Side-chain changes in a minibinder for Mini-ribonuclease 3

The binder covers a mostly helical surface of Mini-ribonuclease 3 from Eubacteriales. Acidic side chains cluster near the middle of this surface, flanked by small nonpolar residues and histidines, and a proline-containing loop runs along one side. The binder is a helical protein of 65 residues.

Target sequence: MSNEILSAQEIQKMSALALAHIGDAVFELLVRTELCRNGLSVNGNLHKQTVAKVCAPAQAAFLERIFPHLNEQEEAVYRRGRNAHVHAIPQNATRAQYGKATGLEALFGMLYLSGQKERIAQLYAMGREEETNAV

Starting binder sequence: DLIEAFERLIEIISGSSDDEEAIEKIEELFEDADNATKAFLLYKALKKGFIDGTQYARFRALLIN

Here is the predicted structure of the unmutated complex.
């Protein structure tokens, strides 16, 4: 495993969009794993349901649910991603939603690169538990 | 660099007046990219909401060989 856990200094040198690039993969893996565990293959379209949960509005809502639980370091990384300069905003999301989505991905990217697997699982469960309570 | 390529892709998509203009510019962007890179970038644009499923299917058909 090439695996080395990056130091806080190494992560700080990465751009916010680079962190978000990693977090995009991390968050999608979590979503796809959950959908497969829930037996989606019987009656669902895994691709379509994955997109519904990783799009910018869905990620923005996820971020809003976990935001009160973030510590100071996590919030700082989230803000770096939220404030990152992007070249365009998708038509189906507001600028605020896209910023929140990018910040969420930067956060998950930082947690992954620093080896904080348990924290990733904890935050993911928090964001998903409130979503399952909605009808 | 995939990060820069994606940022250029979404700039093209958002700045083009129609799908035909976008496709022409994306062909130039993808000139030296392999098919795996093209597929990755188009899927990311789909999941981030820059293109819908109809555009995604069409762009894949026309841009990936």
């Amino acid at each position: 495993m090439s695996n080395e856990i990056l130091s806080a200094q190494e992560i700080q040198k990465m751009s916010a969009l680079a962190l978000a690039h990693i977090g995009d993969a991390v968050f999608e893996l979590l979503v796809r794993t959950e959908l497969c565990r829930n037996g989606l293959s019987v009656n669902g379209n895994l691709h379509k349901q994955t997109v519904a949960k990783v799009c910018a509005p869905a990620q923005a809502a996820f971020l809003e649910r976990i935001f009160p639980h973030l510590n100071e370091q996590e919030e700082a990384v989230y803000r770096r991603g939220r404030n990152a300069h992007v070249h365009a905003i998708p038509q189906n999301a507001t600028r605020a939603q896209y910023g929140k989505a990018t910040g969420l991905e930067a956060l998950f990217g930082m947690l992954y690169l620093s080896g904080q697997k348990e924290r990733i699982a904890q935050l993911y469960a928090m964001g998903r538990e409130e979503e399952t309570n909605a009808v | 660099d995939l990060i820069e390529a994606f940022e250029r892709l979404i700039e093209i998509i958002s700045g083009s007046s129609d799908d035909e203009e976008a496709i022409e510019k994306i062909e130039e962007l993808f000139e030296d990219a392999d098919n795996a890179t093209k597929a990755f970038l188009l899927y990311k644009a789909l999941k981030k909401g820059f293109i819908d499923g109809t555009q995604y299917a069409r762009f894949r058909a026309l841009l990936i060989n």

All structures and changes in binding described here are computed, and none has been confirmed by measurement. Each round makes one or more substitutions in the parent sequence, meaning the best design so far, and compares the result with that parent.

Round 1 puts K48F on the binder, and predicted binding falls sharply. In the parent, K48 in helix 3 forms salt bridges with the target's D24 and E105 and a hydrogen bond to its Q59. The variant has no reliable modelled pose. Phenylalanine offers neither charge nor a hydrogen-bond donor, so it probably leaves these acidic groups without a partner.

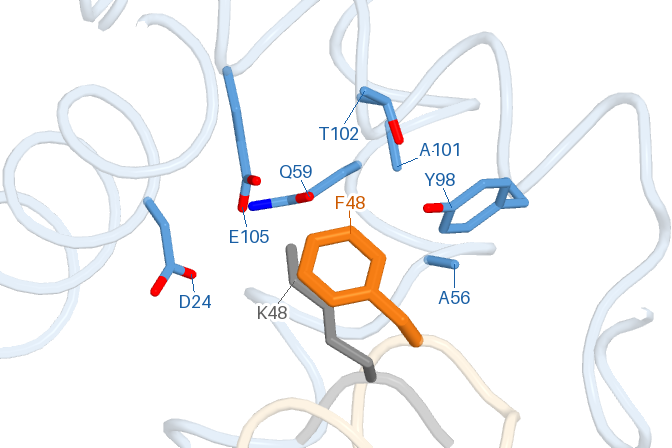
K48F beside target D24, Q59, Y98 and E105, with the old side chain gray, the new one orange and target residues blue, as in every close-up. Here and below, any dashes link polar atoms that lie close in one sampled model; the discussion ignores those that don't recur across predictions.

Round 2 brings L2F/F50Y, and predicted binding deteriorates relative to the parent. Binder L2, in helix 1, rests against target H21, while F50, in the loop after helix 3, nestles among target A88, I89, P90 and Y98. One substitution adds bulk and the other adds a hydroxyl in largely nonpolar surroundings. Either could be responsible, and the variant's placement is too uncertain to show which.

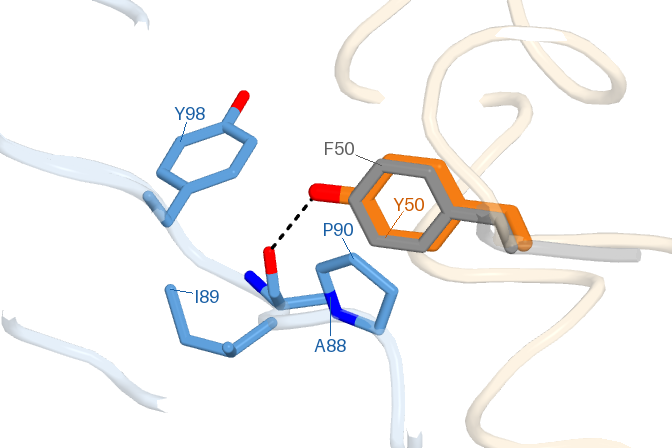
F50Y with target A88, I89, P90 and Y98.

In round 3, the F40Q/F50Y variant loses heavily to the parent on predicted affinity. Binder F40, in helix 3, lies against target H21, and glutamine replaces its flat ring with a flexible polar group. Again no convincing pose emerges. Since both rounds share F50Y, the steeper fall hints that F40Q costs more than L2F, though neither is tested alone.

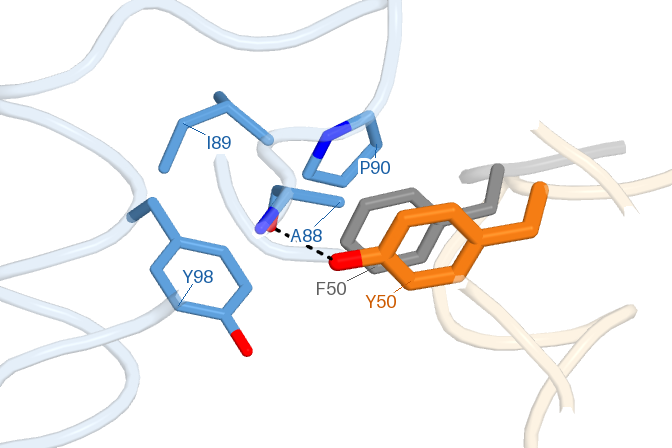
F50Y shown against target A88, I89, P90 and Y98.

Once S16A/T54K is made in round 4, the predicted interaction stays about as strong as the parent's. Binder positions 16, in a loop, and 54, in helix 4, have no lasting target contact before or after, which probably explains the tolerance. Elsewhere, binder L46 gains packing against target V51, and binder E7 loses its packing against target L17. The starting design remains the parent.

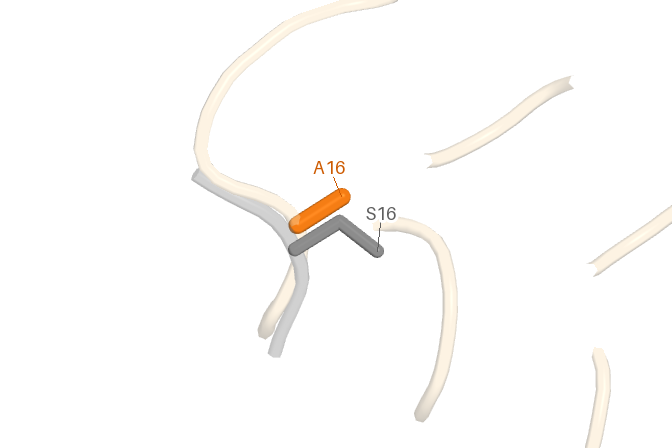
S16A, with no target residue near enough to draw.

With S14T/K47Y on the binder in round 5, predicted binding drops steeply. Binder S14, in helix 1, only grazes target A88. K47, in helix 3, does much more, pairing with target D24 and E28 while packing against V51 and V54. Lysine suits this site because it carries a positive charge on a long hydrocarbon stem. Losing that charge is the likelier cause, but the substitutions come together and yield no trustworthy pose.

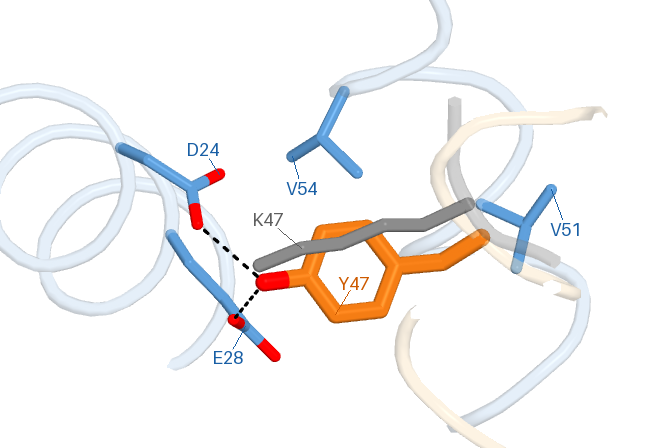
K47Y with target D24, E28, V51 and V54.

For Y43L/K44E in round 6, predicted binding deteriorates greatly. Both binder positions are in helix 3. Y43 hydrogen-bonds to target E28 and R32 and packs against E28 and H47, whereas K44 just brushes target H21 and D24. Leucine cannot make those hydrogen bonds, and glutamate brings a negative charge near D24. Both are plausible reasons why the model cannot place this variant with confidence.

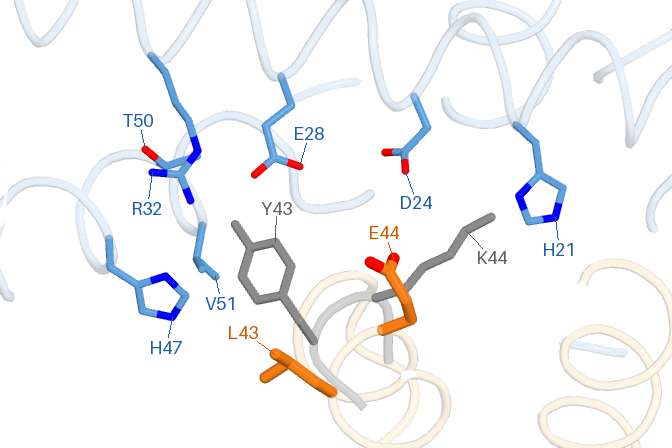
Y43L and K44E among target H21, D24, E28, R32 and H47.

Against the parent, the L46K/K48E variant of round 7 loses badly on predicted affinity. Binder L46, in helix 3, lightly touches target H47 and V51, and lysine puts a charge at that edge. K48E reverses the charge facing target D24 and E105. Repulsion there would fit the earlier cost of removing this lysine, although L46K may contribute and the pose is unresolved.

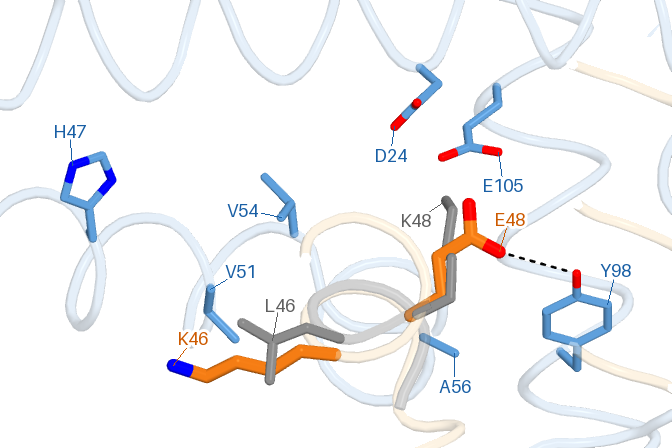
K48E and L46K with target D24, H47, V51 and E105.

Once E11G is made in round 8, the predicted interaction is essentially preserved. Binder E11, in helix 1, makes only glancing contact with target H87, and glycine makes no steady contact, so the side chain appears dispensable. As in round 4, binder L46 gains packing on target V51 and binder E7 loses it on target L17, which suggests these contacts shift easily. The parent is unchanged.

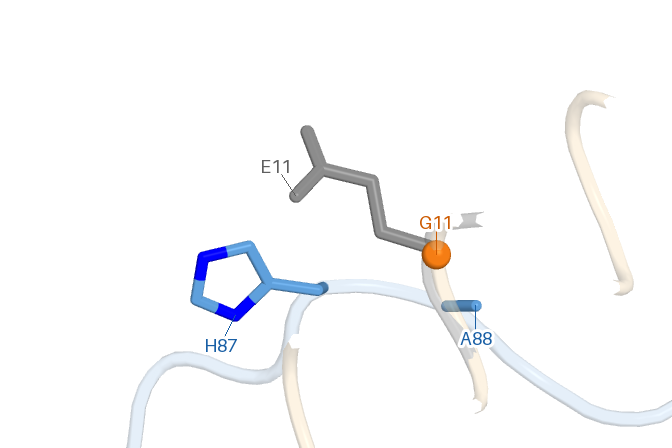
E11G near target H87 and A88.

Round 9 places S14N/F50H on the binder, and predicted binding is far lower. Both binder positions lie by target A88, with S14 at the fringe and F50 also packed against I89, P90 and Y98. Histidine is smaller and more polar than phenylalanine and may fill this site poorly, while asparagine may crowd the loop. With no dependable pose, the effects cannot be separated.

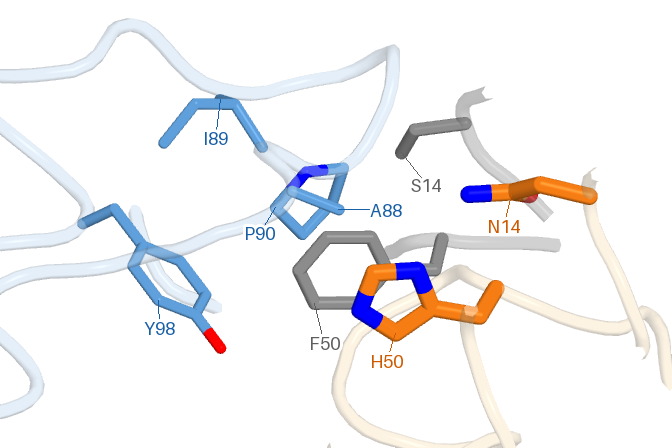
F50H and S14N with target A88, I89, P90 and Y98.

Round 10 introduces G53E, and predicted binding improves on the parent. Binder G53, in helix 4, has no steady target contact, but glutamate reaches far enough to hydrogen-bond with target H47. Binder E7 again loses its packing on target L17. The new bond is a reasonable explanation for the gain, and replacing glycine may also steady the helix. G53E joins the parent sequence.

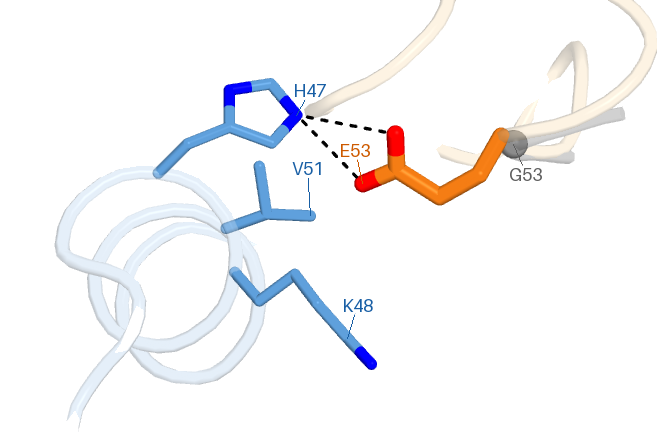
G53E with the target's H47, K48 and V51.

In round 11, the L2I/D52N/R60L variant beats the parent on predicted affinity. Binder position 2 skims target H21 both before and after, the new loop residue N52 just reaches target N92, and position 60, in helix 4, remains out of contact.

The larger changes lie elsewhere. Binder S14 now packs on target A88 and hydrogen-bonds to the backbone of I89, and binder K47 gains a backbone-to-backbone hydrogen bond with target A56. Meanwhile binder I3 loses its packing on target H21, and binder E7 loses its contacts with target H87. The binder seems to settle a little differently, though no one substitution can be credited. All three are carried forward.

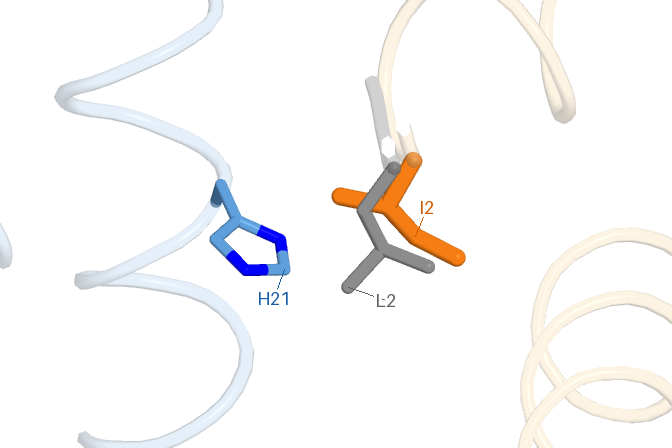
L2I beside target H21.

Once I10P/D32N is made in round 12, the predicted interaction is severely undermined. Binder I10, in helix 1, packs against target A88, while D32 sits in a loop with no steady target contact. Proline lacks the amide hydrogen that a helix needs, so distortion of helix 1 is the natural suspect. The variant cannot be positioned reliably, and a contribution from D32N is not excluded.

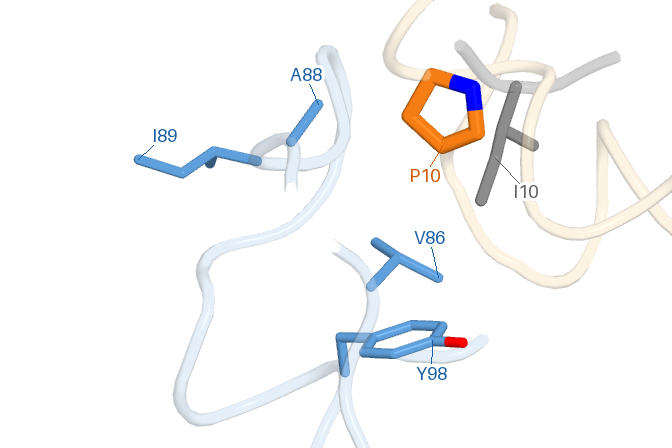
I10P with target V86, A88, I89 and Y98.

With S14A/A36Q on the binder in round 13, predicted binding rises. Alanine at binder position 14 keeps the packing on target A88 but gives up serine's hydrogen bond to the I89 backbone, so that bond is evidently not essential. Position 36, in helix 3, has no steady target contact either way. The contacts do not explain the gain, though alanine's preference for helices might help. Both substitutions enter the parent.

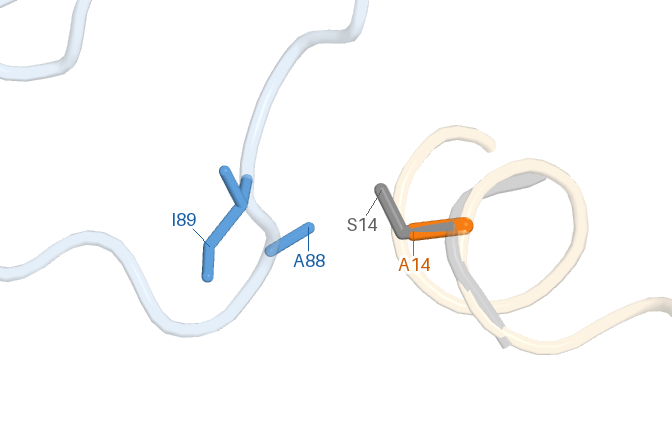
S14A beside target A88 and I89.

For I10A/I26L in round 14, predicted binding improves relative to the parent. Shrinking binder I10 reduces its packing on target A88 to a light touch, and position 26, in helix 2, stays out of contact. No new contact accounts for the result. It does show that a large side chain is unnecessary at position 10 in this setting, which fits a backbone explanation for the proline variant. Both substitutions are kept.

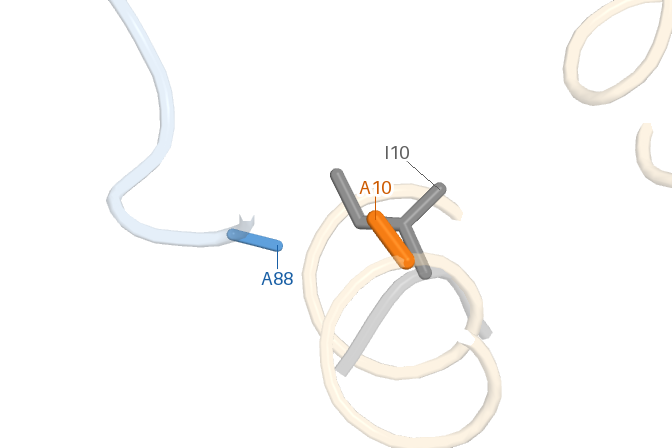
I10A beside target A88.

Against this parent, the Y43H/K48F variant of round 15 loses by a wide margin on predicted affinity. Binder Y43 now hydrogen-bonds to target E28 and packs against E28, H47 and V51, while binder K48 lies against target Y98 and pairs with E105. Histidine has less reach than tyrosine, and phenylalanine removes the charge. No credible pose is found. K48F was very costly alone in round 1, so this result says little about Y43H.

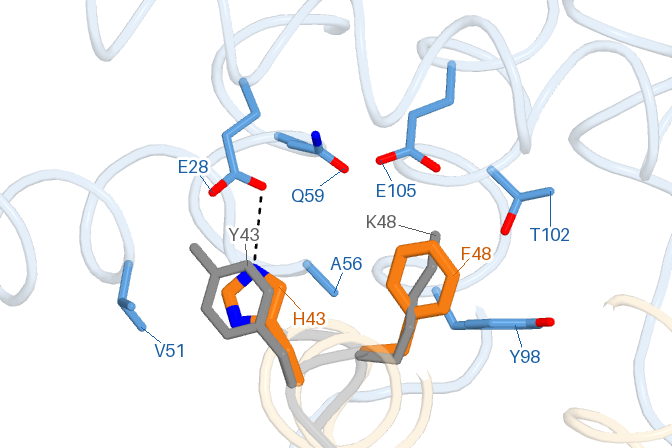
K48F and Y43H with target E28, V51, Y98 and E105.

Once F6N/E53N is made in round 16, the predicted interaction is greatly weakened. Binder F6, in helix 1, loses its faint contact with target Y98. The shorter N53 only grazes target H47, where glutamate formed a hydrogen bond. Binder K44 gains packing and a salt bridge with target D24, but these do not compensate. The lost hydrogen bond fits the lesson of round 10, although replacing F6 could also loosen the binder's own fold.

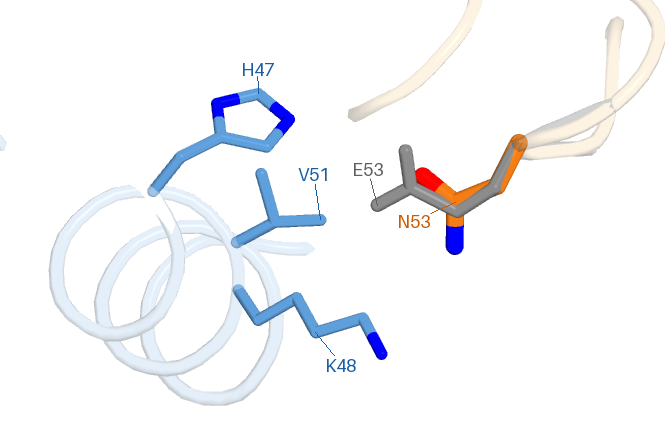
E53N with the target's H47, K48 and V51.

Round 17 puts E11R/G49F on the binder, and predicted binding goes down sharply. Binder position 11 grazes target A88 with either side chain. G49, in the loop after helix 3, uses its backbone to hydrogen-bond with target Q91 and N92. Phenylalanine trades those bonds for packing against target C55, P57 and N92, and binder F50 loses its own backbone bond to Q91.

Binder E7 gains packing on target H87 and binder K48 a hydrogen bond to target Q59, so new contacts are plainly no guarantee of a better prediction. Glycine probably permits a close approach of the two backbones that a bulky residue prevents, though E11R is also present.

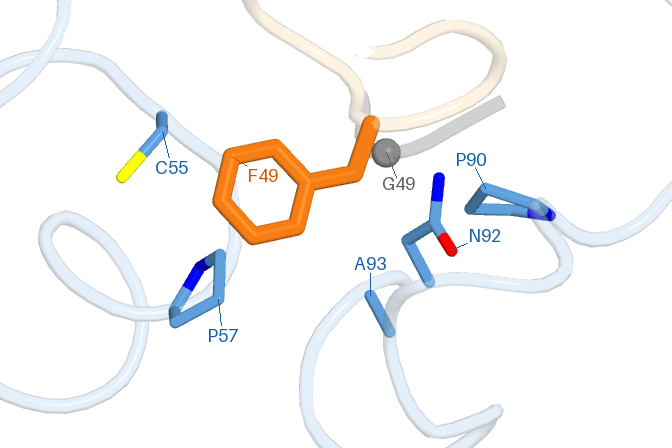
G49F with target C55, P57, P90, N92 and A93.

For F50E in round 18, predicted binding deteriorates drastically. Glutamate at this binder position retains the backbone hydrogen bond to target Q91 and some packing on P90, but loses the phenylalanine's contacts with A88, I89 and Y98. This single substitution isolates the position and suggests that the site needs a large nonpolar ring. That reading also fits the variants carrying the more polar tyrosine and histidine.

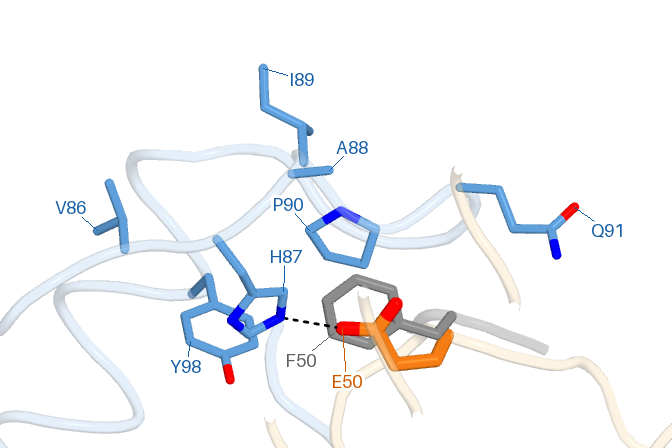
F50E among target A88, I89, P90, Q91 and Y98.

In round 19, the F6R/E7K/K47N variant falls far behind the parent on predicted affinity. In binder helix 1, F6 and E7 make only slight contact with target Y98 and L17, respectively. Binder K47 pairs with target D24 and E28, packs on V54 and shares a backbone hydrogen bond with A56. Asparagine is short and neutral, so lost salt bridges are a likely cause, as in round 5. The pose is uncertain, however, and the new positive charges in helix 1 may also matter.

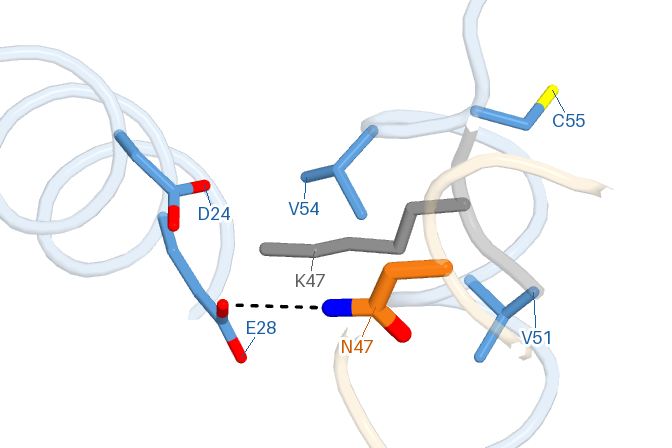
K47N with target D24, E28, V51, V54 and C55.

The best design overall is the one from round 14, carrying L2I/I10A/S14A/I26L/A36Q/D52N/G53E/R60L. It is predicted to bind far better than the starting design, and its interface is modelled with confidence.

Final binder sequence: DIIEAFERLAEIIAGSSDDEEAIEKLEELFEDADNQTKAFLLYKALKKGFINETQYARFLALLIN

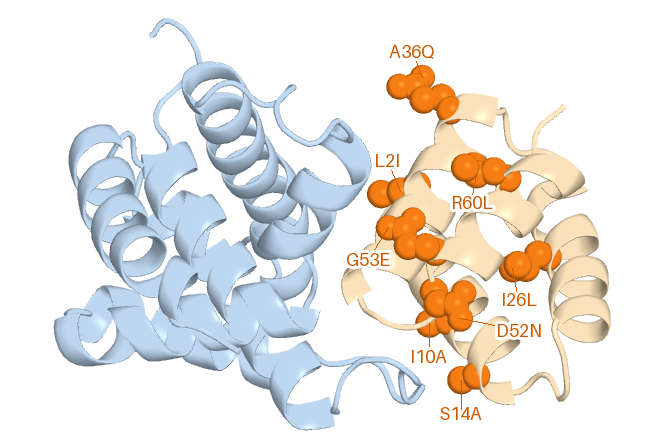
The final complex, with the target pale blue, the binder pale orange and side chains that differ from the start as orange spheres.

For this target, the predictions favor an interface built on binder helix 3 and the loop that follows it. They favor long, positive side chains at binder positions 47 and 48, facing target D24, E28 and E105, and phenylalanine at 50 against target A88, I89, P90 and Y98. Glycine appears to suit position 49, whose backbone meets target Q91 and N92, and tyrosine suits 43, where it both packs and hydrogen-bonds to target E28. The cases for positions 43, 47 and 49 rest on combined substitutions and are less certain.

Around this core, the predictions favor glutamate at binder position 53 to reach target H47, which binder Y56 also packs against, while binder Q55 hydrogen-bonds to target Q91. Nonpolar contacts complete the modelled interface, with binder I3 on target L17 and A18, F40 on target H21 and L46 on target V51. Alanine is accommodated at binder positions 10 and 14, beside target A88. The predictions argue against removing or reversing the positive charges facing the acidic cluster and against polar replacements for binder F50. More tentatively, they disfavor bulk at position 49 and proline within helix 1.